Mutating a minibinder against a Halomonas GntR C-terminal domain-containing protein

The target is a GntR C-terminal domain-containing protein from Halomonas.

Target sequence: MIPQLVREIYAFRYSAEPVVAGLAALAAQAEDIDQLENAFAGMQSTAGSVDSRAEHAEYDVAFHDAAYRASHNLVWRQMGHLLRPSIMALVHRSQHRTDTLDDSLARHRQVLEAIRNRDVNAAENAAREVLRRTATDLGIVSQ

Starting binder: GRPNSPRGRARRRMKKILRQGIPVLEKLIKIFSLLAAILDGEATEAEKEILAFVPDPETLRQYAEEAKALLATFEALYAQ

This is the structural model for those sequences.
Amino acid sequence: MIPQLVREIYAFRYSAEPVVAGLAALAAQAEDIDQLENAFAGMQSTAGSVDSRAEHAEYDVAFHDAAYRASHNLVWRQMGHLLRPSIMALVHRSQHRTDTLDDSLARHRQVLEAIRNRDVNAAENAAREVLRRTATDLGIVSQ
Amino acid sequence: GRPNSPRGRARRRMKKILRQGIPVLEKLIKIFSLLAAILDGEATEAEKEILAFVPDPETLRQYAEEAKALLATFEALYAQ
């Protein structure tokens, strides 16, 4: 159950989240940018300690939810809302990481900056790169 | 429309996204409903501790209803 659901959520996210990030680059308002920045700052502040890994995961999930919300598309905002508690539950069960958090932060910063800069293609590409590395960290075959 | 046109490629991309989202929503409905039932029932203290990060049963039922509504939307959009 859990491994199949993880793969299905990942496959959906890999296809959808680049589109969502591109829409966010077009539609984000100042409050949306603030929410993304706050989530990223939380990820950054919790990246340096093993004791903070659960908090870091919460900020990571919050960052992705904020991207869905920034799209201002009712379907995507609703999907992001429903995915958040499920991804949080799965992240609490999986705490293995194969990448440094500095590299992960750099990839998430690229998403944030592309959205701030209103660069649709950069936002799509940056979101895809985050998800490609997420597959490796979860032990799913990379695409 | 022509399947290889820009409009056709965008349509196929969206249909893939919707198709991938349907089983996710179906499983979320089941999981939210099951967790609500477990928390309403005679869950052990160990089970409650593992589930401490999940919402209360009424919120989980609301999530299940929201997921059902979104699933219907995905199915309708996919059928277009």
């Amino acid at each position: 159950m859990i491994p199949q659901l993880v793969r299905e959520i990942y496959a959906f996210r890999y296809s959808a989240e680049p589109v969502v990030a591109g829409l966010a680059a077009l539609a984000a308002q100042a409050e949306d940018i603030d929410q993304l920045e706050n989530a990223f700052a939380g990820m950054q502040s919790t990246a340096g300690s093993v004791d903070s890994r659960a908090e870091h995961a919460e900020y990571d999930v919050a960052f992705h939810d904020a991207a869905y919300r920034a799209s201002h598309n009712l379907v995507w905002r609703q999907m992001g809302h429903l995915l958040r508690p499920s991804i949080m539950a799965l992240v609490h069960r999986s705490q293995h990481r194969t990448d440094t958090l500095d590299d992960s932060l750099a990839r998430h910063r690229q998403v944030l900056e592309a959205i701030r800069n209103r660069d649709v293609n950069a936002a799509e590409n940056a979101a895809r790169e985050v998800l490609r590395r997420t597959a490796t960290d979860l032990g799913i075959v990379s695409q | 429309g022509r399947p290889n046109s820009p409009r056709g490629r965008a349509r196929r991309r969206m249909k893939k996204i919707l198709r991938q989202g349907i089983p996710v929503l179906e499983k979320l409905i089941k999981i939210f409903s099951l967790l609500a039932a477990i928390l309403d029932g005679e869950a052990t203290e160990a089970e409650k501790e593992i589930l401490a990060f999940v919402p209360d049963p009424e919120t989980l039922r609301q999530y299940a209803e929201e997921a059902k509504a979104l699933l219907a939307t995905f199915e309708a959009l996919y059928a277009q």

Every structure and outcome here is a computed prediction, with nothing measured in a lab.

1. The variant with F to W at position 32 is built from the starting design, and it is predicted to be the stronger binder. In the binder's first helix, F32 only grazes target L82, P85 and S86, whereas W32 rests against L82. The larger indole ring probably reaches a hydrophobic surface that the phenyl ring falls just short of. Although binder Y63 loses its contact with target H81, this variant becomes the baseline, the design that further mutations are made on and compared with.

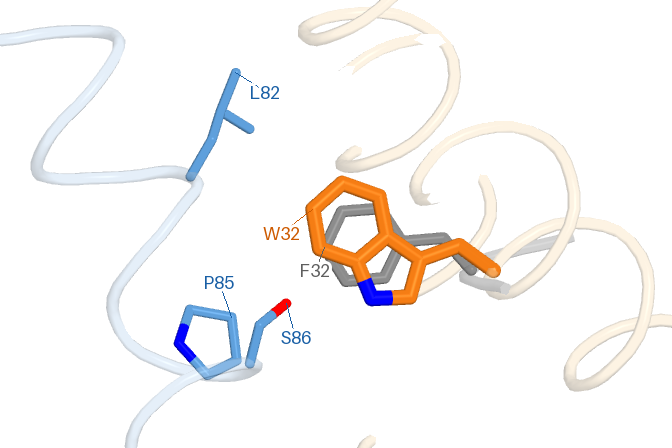
F to W at position 32 beside target L82, P85 and S86, with the old side chain in gray, the new one in orange and target residues in blue. Here and below, any dashes link polar atoms that lie close in one sampled model; the text follows the consensus of the predictions, so the two can differ.

2. The binder bearing F to H at position 53, L to G at 60 and T to V at 73 outperforms the baseline in the predictions. In the second helix, F53 only brushes target A89, while H53 sits against P85, M88 and A89. More of that helix engages too: binder A46 meets target P3, binder I50 meets target L5, and binder E49 forms a salt bridge with target R93. Position 60 has no lasting target contact either way, and position 73 stays at the fringe of target V75. Better seating of the second helix may explain the gain, but no single mutation can take the credit. All three carry forward.

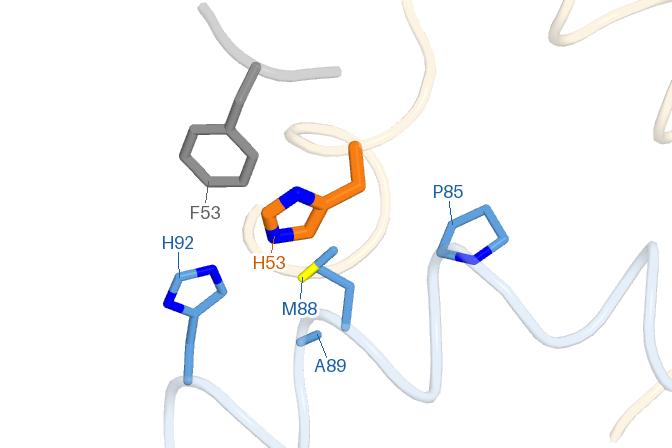
F to H at position 53 near target P85, M88, A89 and H92, with the old binder laid onto the new pose.

3. My guess from the modelling is that G to F at position 21, E to D at 47 and E to K at 66 together weaken binding greatly. In the baseline, binder E66 hydrogen bonds to target Q78 and H81 and lies against L82, while binder G21 and E47 just skim target F12 and L5, respectively. The variant cannot be placed reliably, so its contacts are unknown. Lysine cannot accept hydrogen bonds as glutamate does, and a ring replacing glycine could crowd target F12, so either might be responsible. The baseline stays.

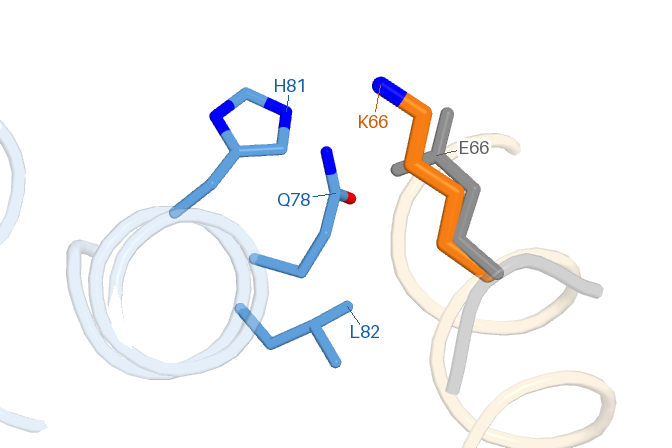
E to K at position 66, with target Q78, H81 and L82.

4. In terms of predicted binding, combining Q to L at position 20, W to F at 32 and I to V at 50 is neither a gain nor a loss. Binder L20 still lies against target A11 and F12 but lacks glutamine's hydrogen bond to S15. The ring at binder position 32 trades target L82 for P85. The shorter V50 keeps target P85 and S86 and gives up L5, which binder I31 now contacts. Since this undoes the helpful tryptophan at no net cost, something in the set may compensate. The mutations are not kept.

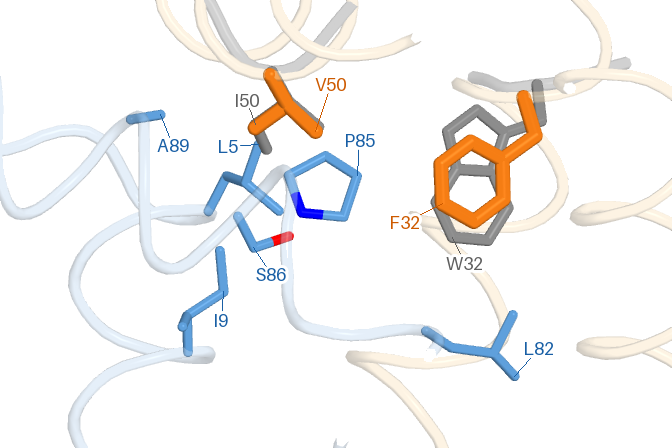
I to V at position 50 and W to F at 32, with target L5, I9, L82, P85, S86 and A89.

5. Built from the baseline, the variant with Q to A at position 20, K to R at 27 and I to L at 50 is predicted to be much the weaker binder. Binder A20 retains target F12 but loses A11 and the hydrogen bond to S15. Binder R27 keeps target L5 and the salt bridge to E8, though it packs less against E8. Binder L50 loses target L5, and binder V54 comes away from target P85. Small losses on two helices plausibly add up, and the variant is dropped.

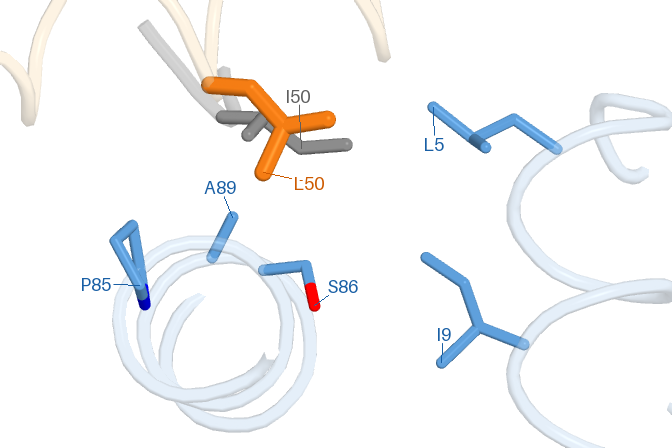
I to L at position 50, with target L5, I9, P85, S86 and A89.

6. The binder bearing L to S at position 70 is predicted to underperform the baseline. From the third helix, L70 nestles among target V75, Q78, M79 and L82, whereas S70 hardly reaches the last three. Nearby contacts shift: binder Y63 gains target P85, and binder A67 gains target L82 as binder E66 loses it. A small polar side chain probably leaves this largely hydrophobic patch poorly covered. Leucine stays.

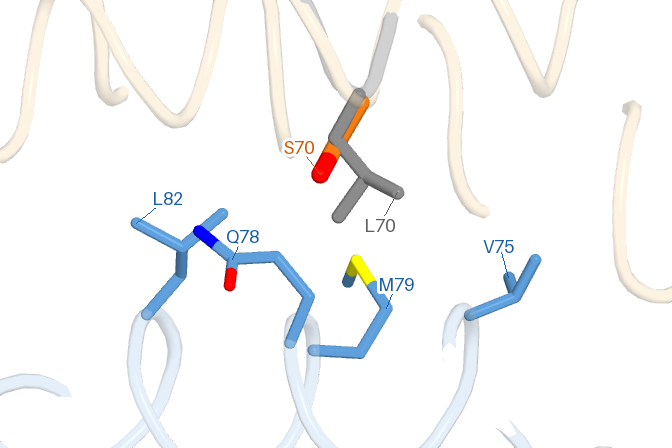
L to S at position 70, with target V75, Q78, M79 and L82.

7. Going by the prediction, my guess is that V to T at position 24, I to V at 31 and I to F at 50 leave binding about unchanged. Binder T24 keeps target I9 and hydrogen bonds to the backbone of E8, binder V31 meets target M1, and binder F50 gains target I2 and I9 while losing P85. The first helix makes further contacts with target M1, Q4 and L5. However, binder A46 loses target P3, and binder E66 loses target Q78 and L82. The gains and losses appear to cancel, and the baseline stands.

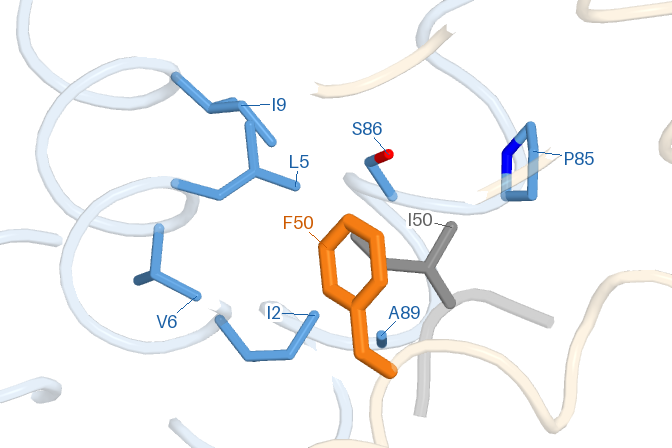
I to F at position 50, with target residues including I2, L5, I9, P85 and S86.

8. For predicted binding, Q to E at position 20, I to G at 50 and F to I at 74 are a large step backward. In the baseline, binder Q20 engages target A11, F12 and S15, binder I50 covers target L5, P85 and S86, and binder F74 lies against target F12, V75 and M79. No dependable arrangement emerges for the variant. Removing hydrophobic bulk from two helices while adding a charge beside target F12 is a plausible cause. None of it is kept.

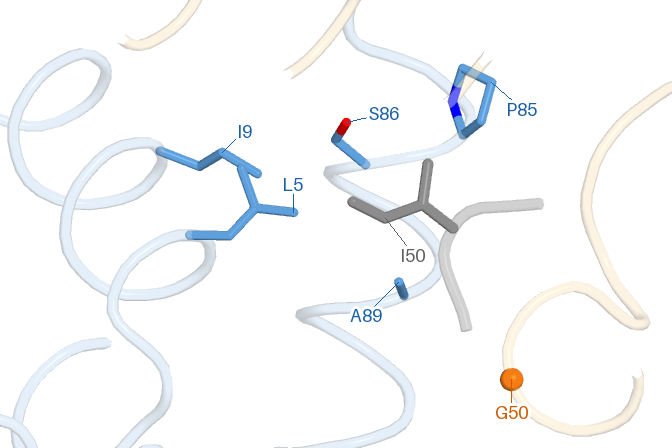
I to G at position 50 near target L5, I9, P85, S86 and A89, with the variant laid onto the baseline's pose.

9. The variant with H to A at position 53, Y to E at 63 and F to R at 74 is computed to bind far more weakly than the baseline it comes from. It replaces the rings that contact target P85, M88 and A89 (binder H53), target L82 (binder Y63), and target F12, V75 and M79 (binder F74). Its own placement is too uncertain to give contacts. I suspect that charged side chains suit these nonpolar surfaces poorly and that alanine covers too little. The baseline is unchanged.

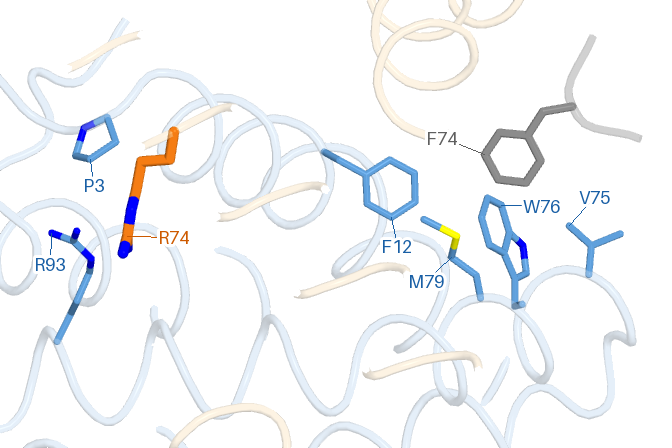
F to R at position 74, with the variant laid onto the baseline's pose and target residues including F12, V75, W76 and M79.

10. The binder bearing P to R at position 6, K to R at 27 and W to F at 32 falls far below the baseline in the predictions. Binder P6 has no consistent target contact, while K27 lies against target L5 and pairs with E8, and binder W32 rests on target L82. The variant has no trustworthy bound structure. Losing the tryptophan may contribute, but variant 4 tolerates that, so the contacts don't explain a drop this large. The set is discarded.

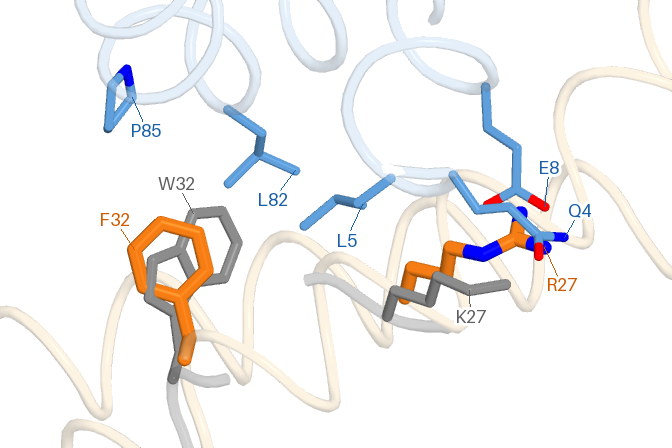
K to R at position 27 and W to F at 32 near target Q4, L5, E8, L82 and P85, with the variant laid onto the baseline's pose.

11. From the computed result, I expect E to Q at position 49, I to V at 50 and Y to A at 63 to weaken binding sharply. Neutral Q49 cannot keep the salt bridge to target R93. Binder V50 only skims target I2, P85 and S86, and binder A63 scarcely reaches target L82. Binder A46, V54 and E66 also lose packing. Since valine at 50 is tolerated in variant 4, the lost charge, the lost ring or the combination seems likelier to blame than valine alone. The baseline stays.

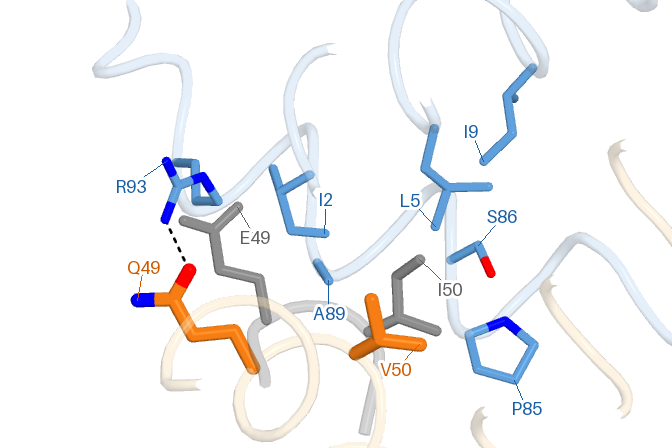
I to V at position 50 and E to Q at 49, with target residues including L5, P85, S86, A89 and R93.

12. In terms of modelled binding, L to Q at position 28, E to G at 49 and A to P at 67 are a major step back. In the baseline, binder L28 lightly touches target L82, L83 and S86, binder A67 grazes target L82, and binder E49 pairs with target R93. Where the variant would sit is unclear. Besides removing the salt bridge, these mutations may disturb the binder's fold, since glycine and proline both tend to destabilize helices. They are not carried forward.

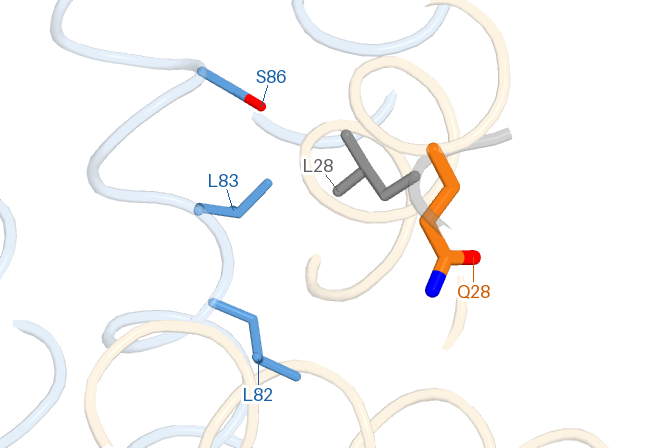
L to Q at position 28 near target L82, L83 and S86, with the variant laid onto the baseline's pose.

13. Made from the baseline, the variant with Q to L at position 20, A to S at 46 and L to F at 70 is predicted to be a far weaker binder. Each new side chain keeps its packing partners on the target: A11 and F12 for position 20, P3 for 46, and V75, Q78, M79 and L82 for 70. Hydrogen bonds to target S15 and Q78 disappear, and the third helix's packing shifts as in variant 6. The ring may fit the leucine's site poorly, but the contacts don't account for the size of the loss. The variant is set aside.

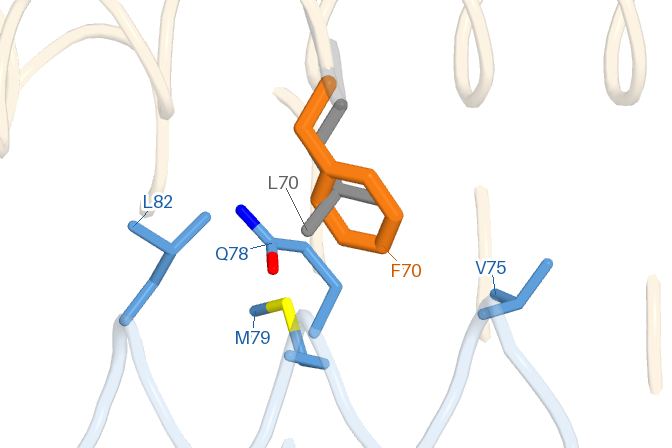
L to F at position 70, with target V75, Q78, M79 and L82.

14. The binder bearing R to E at position 13, Y to F at 63 and E to F at 66 is predicted to underperform the baseline by a wide margin. Binder R13 contacts target V19 and forms a salt bridge with E124, despite the like charge of target R128 nearby. Binder Y63 and E66 both lie against target L82. The variant finds no convincing position on the target. Glutamate at 13 could repel target E124, and phenylalanine at 66 cannot hydrogen bond to target Q78 or H81, so both are suspects. The baseline holds.

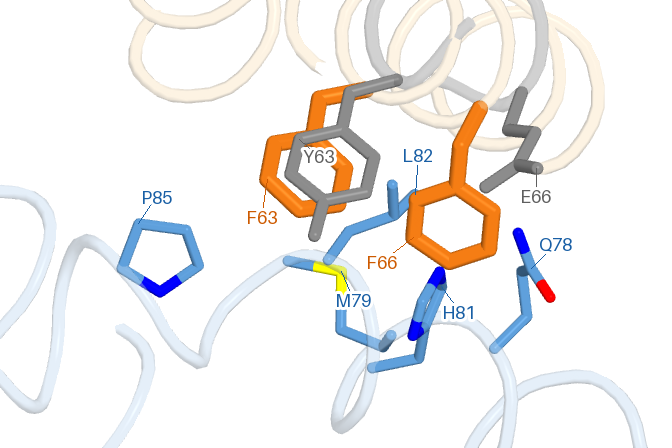
E to F at position 66 and Y to F at 63 near target Q78, M79, H81, L82 and P85, with the variant laid onto the baseline's pose.

15. My reading of the prediction is that P to K at position 23, I to G at 38 and A to S at 52 strengthen binding. Binder P23 only grazes target E8, and none of the new residues makes a persistent target contact. Binder V24 even loses target E8, and binder F74 loses target F12, so contacts don't explain the gain. Replacing a proline may steady the first helix, and glycine may relax the loop at 38, but neither is tested alone. This becomes the baseline.

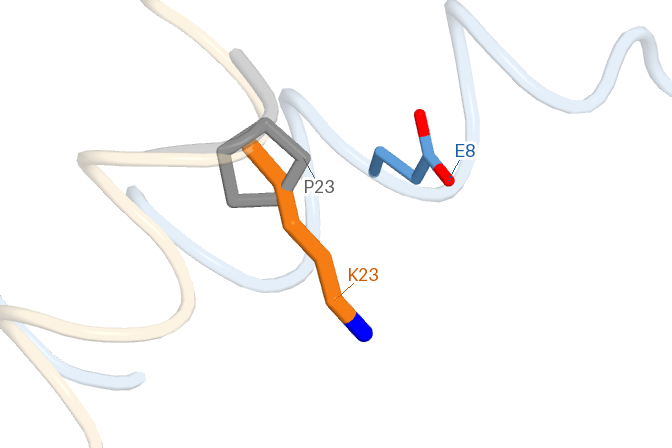
P to K at position 23, with target E8.

16. In terms of predicted binding, K to R at position 27 is neither a gain nor a loss against the new baseline. Arginine keeps the contact with target L5 and the salt bridge to E8, while binder K23 takes over the packing against E8. Either long, positive side chain seems to serve. That suggests this mutation alone is not behind the drops in variants 5 and 10, although their baseline differs. Lysine is retained.

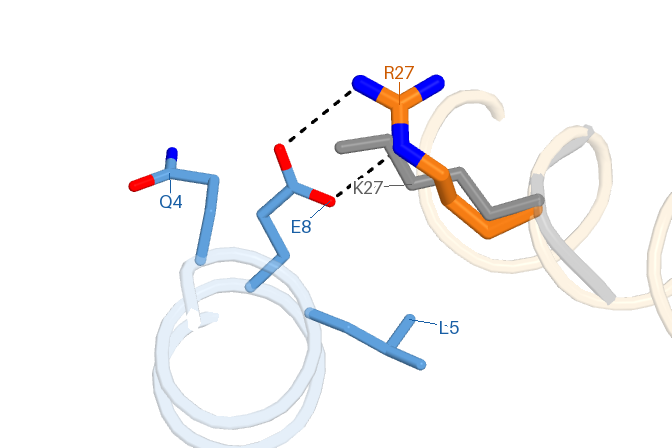
K to R at position 27, with target Q4, L5 and E8.

The best design is variant 15, which also carries the mutations of variants 1 and 2. It is predicted to bind far better than the starting design, and its interface is modelled with confidence.

Final binder: GRPNSPRGRARRRMKKILRQGIKVLEKLIKIWSLLAAGLDGEATEAEKEILSHVPDPETGRQYAEEAKALLAVFEALYAQ

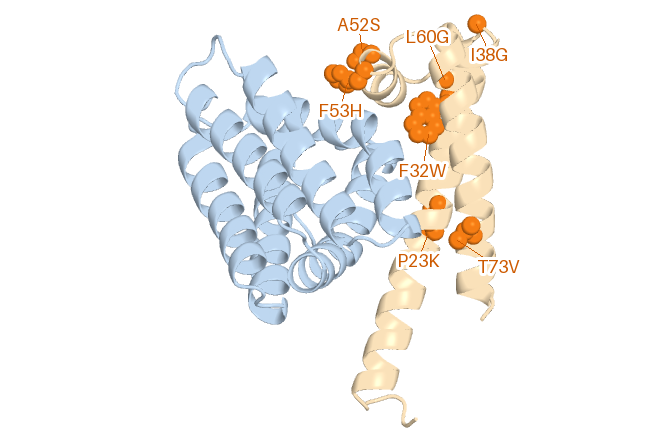
The whole final complex, with the target in pale blue, the binder in pale orange and side chains that differ from the start as orange spheres.

The predictions favor a binder that covers this target's hydrophobic surface with three helices. On the first, that means nonpolar side chains at 14 and 17 for target W76 and F12, at 24 for target I9 and at 25 for target M79, with tryptophan preferred at 32 for target L82. On the second, the favored design has isoleucine at 50 for target L5, P85 and S86, and histidine at 53 for target P85, M88 and A89. Valine and phenylalanine at 50 are tolerated in some combinations. On the third, it has leucine at 70 and aromatic rings at 63 and 74, spanning target V75, M79 and L82.

Around that surface, the predictions favor keeping complementary polar groups: arginine at 13 for target E124, lysine or arginine at 27 for target E8, and glutamates at 49 and 66 for target R93 and H81. Glutamine at 20 hydrogen bonds to target S15, though one variant does without it at no net cost.

The clearest thing to avoid is a small polar residue at 70. Combinations that remove or reverse those charges, shrink the hydrophobic anchors, put charges on them or add a proline within a helix also fare poorly, though their individual effects are not separated. Positions off the interface deserve attention too, since a predicted gain can come without any new target contact.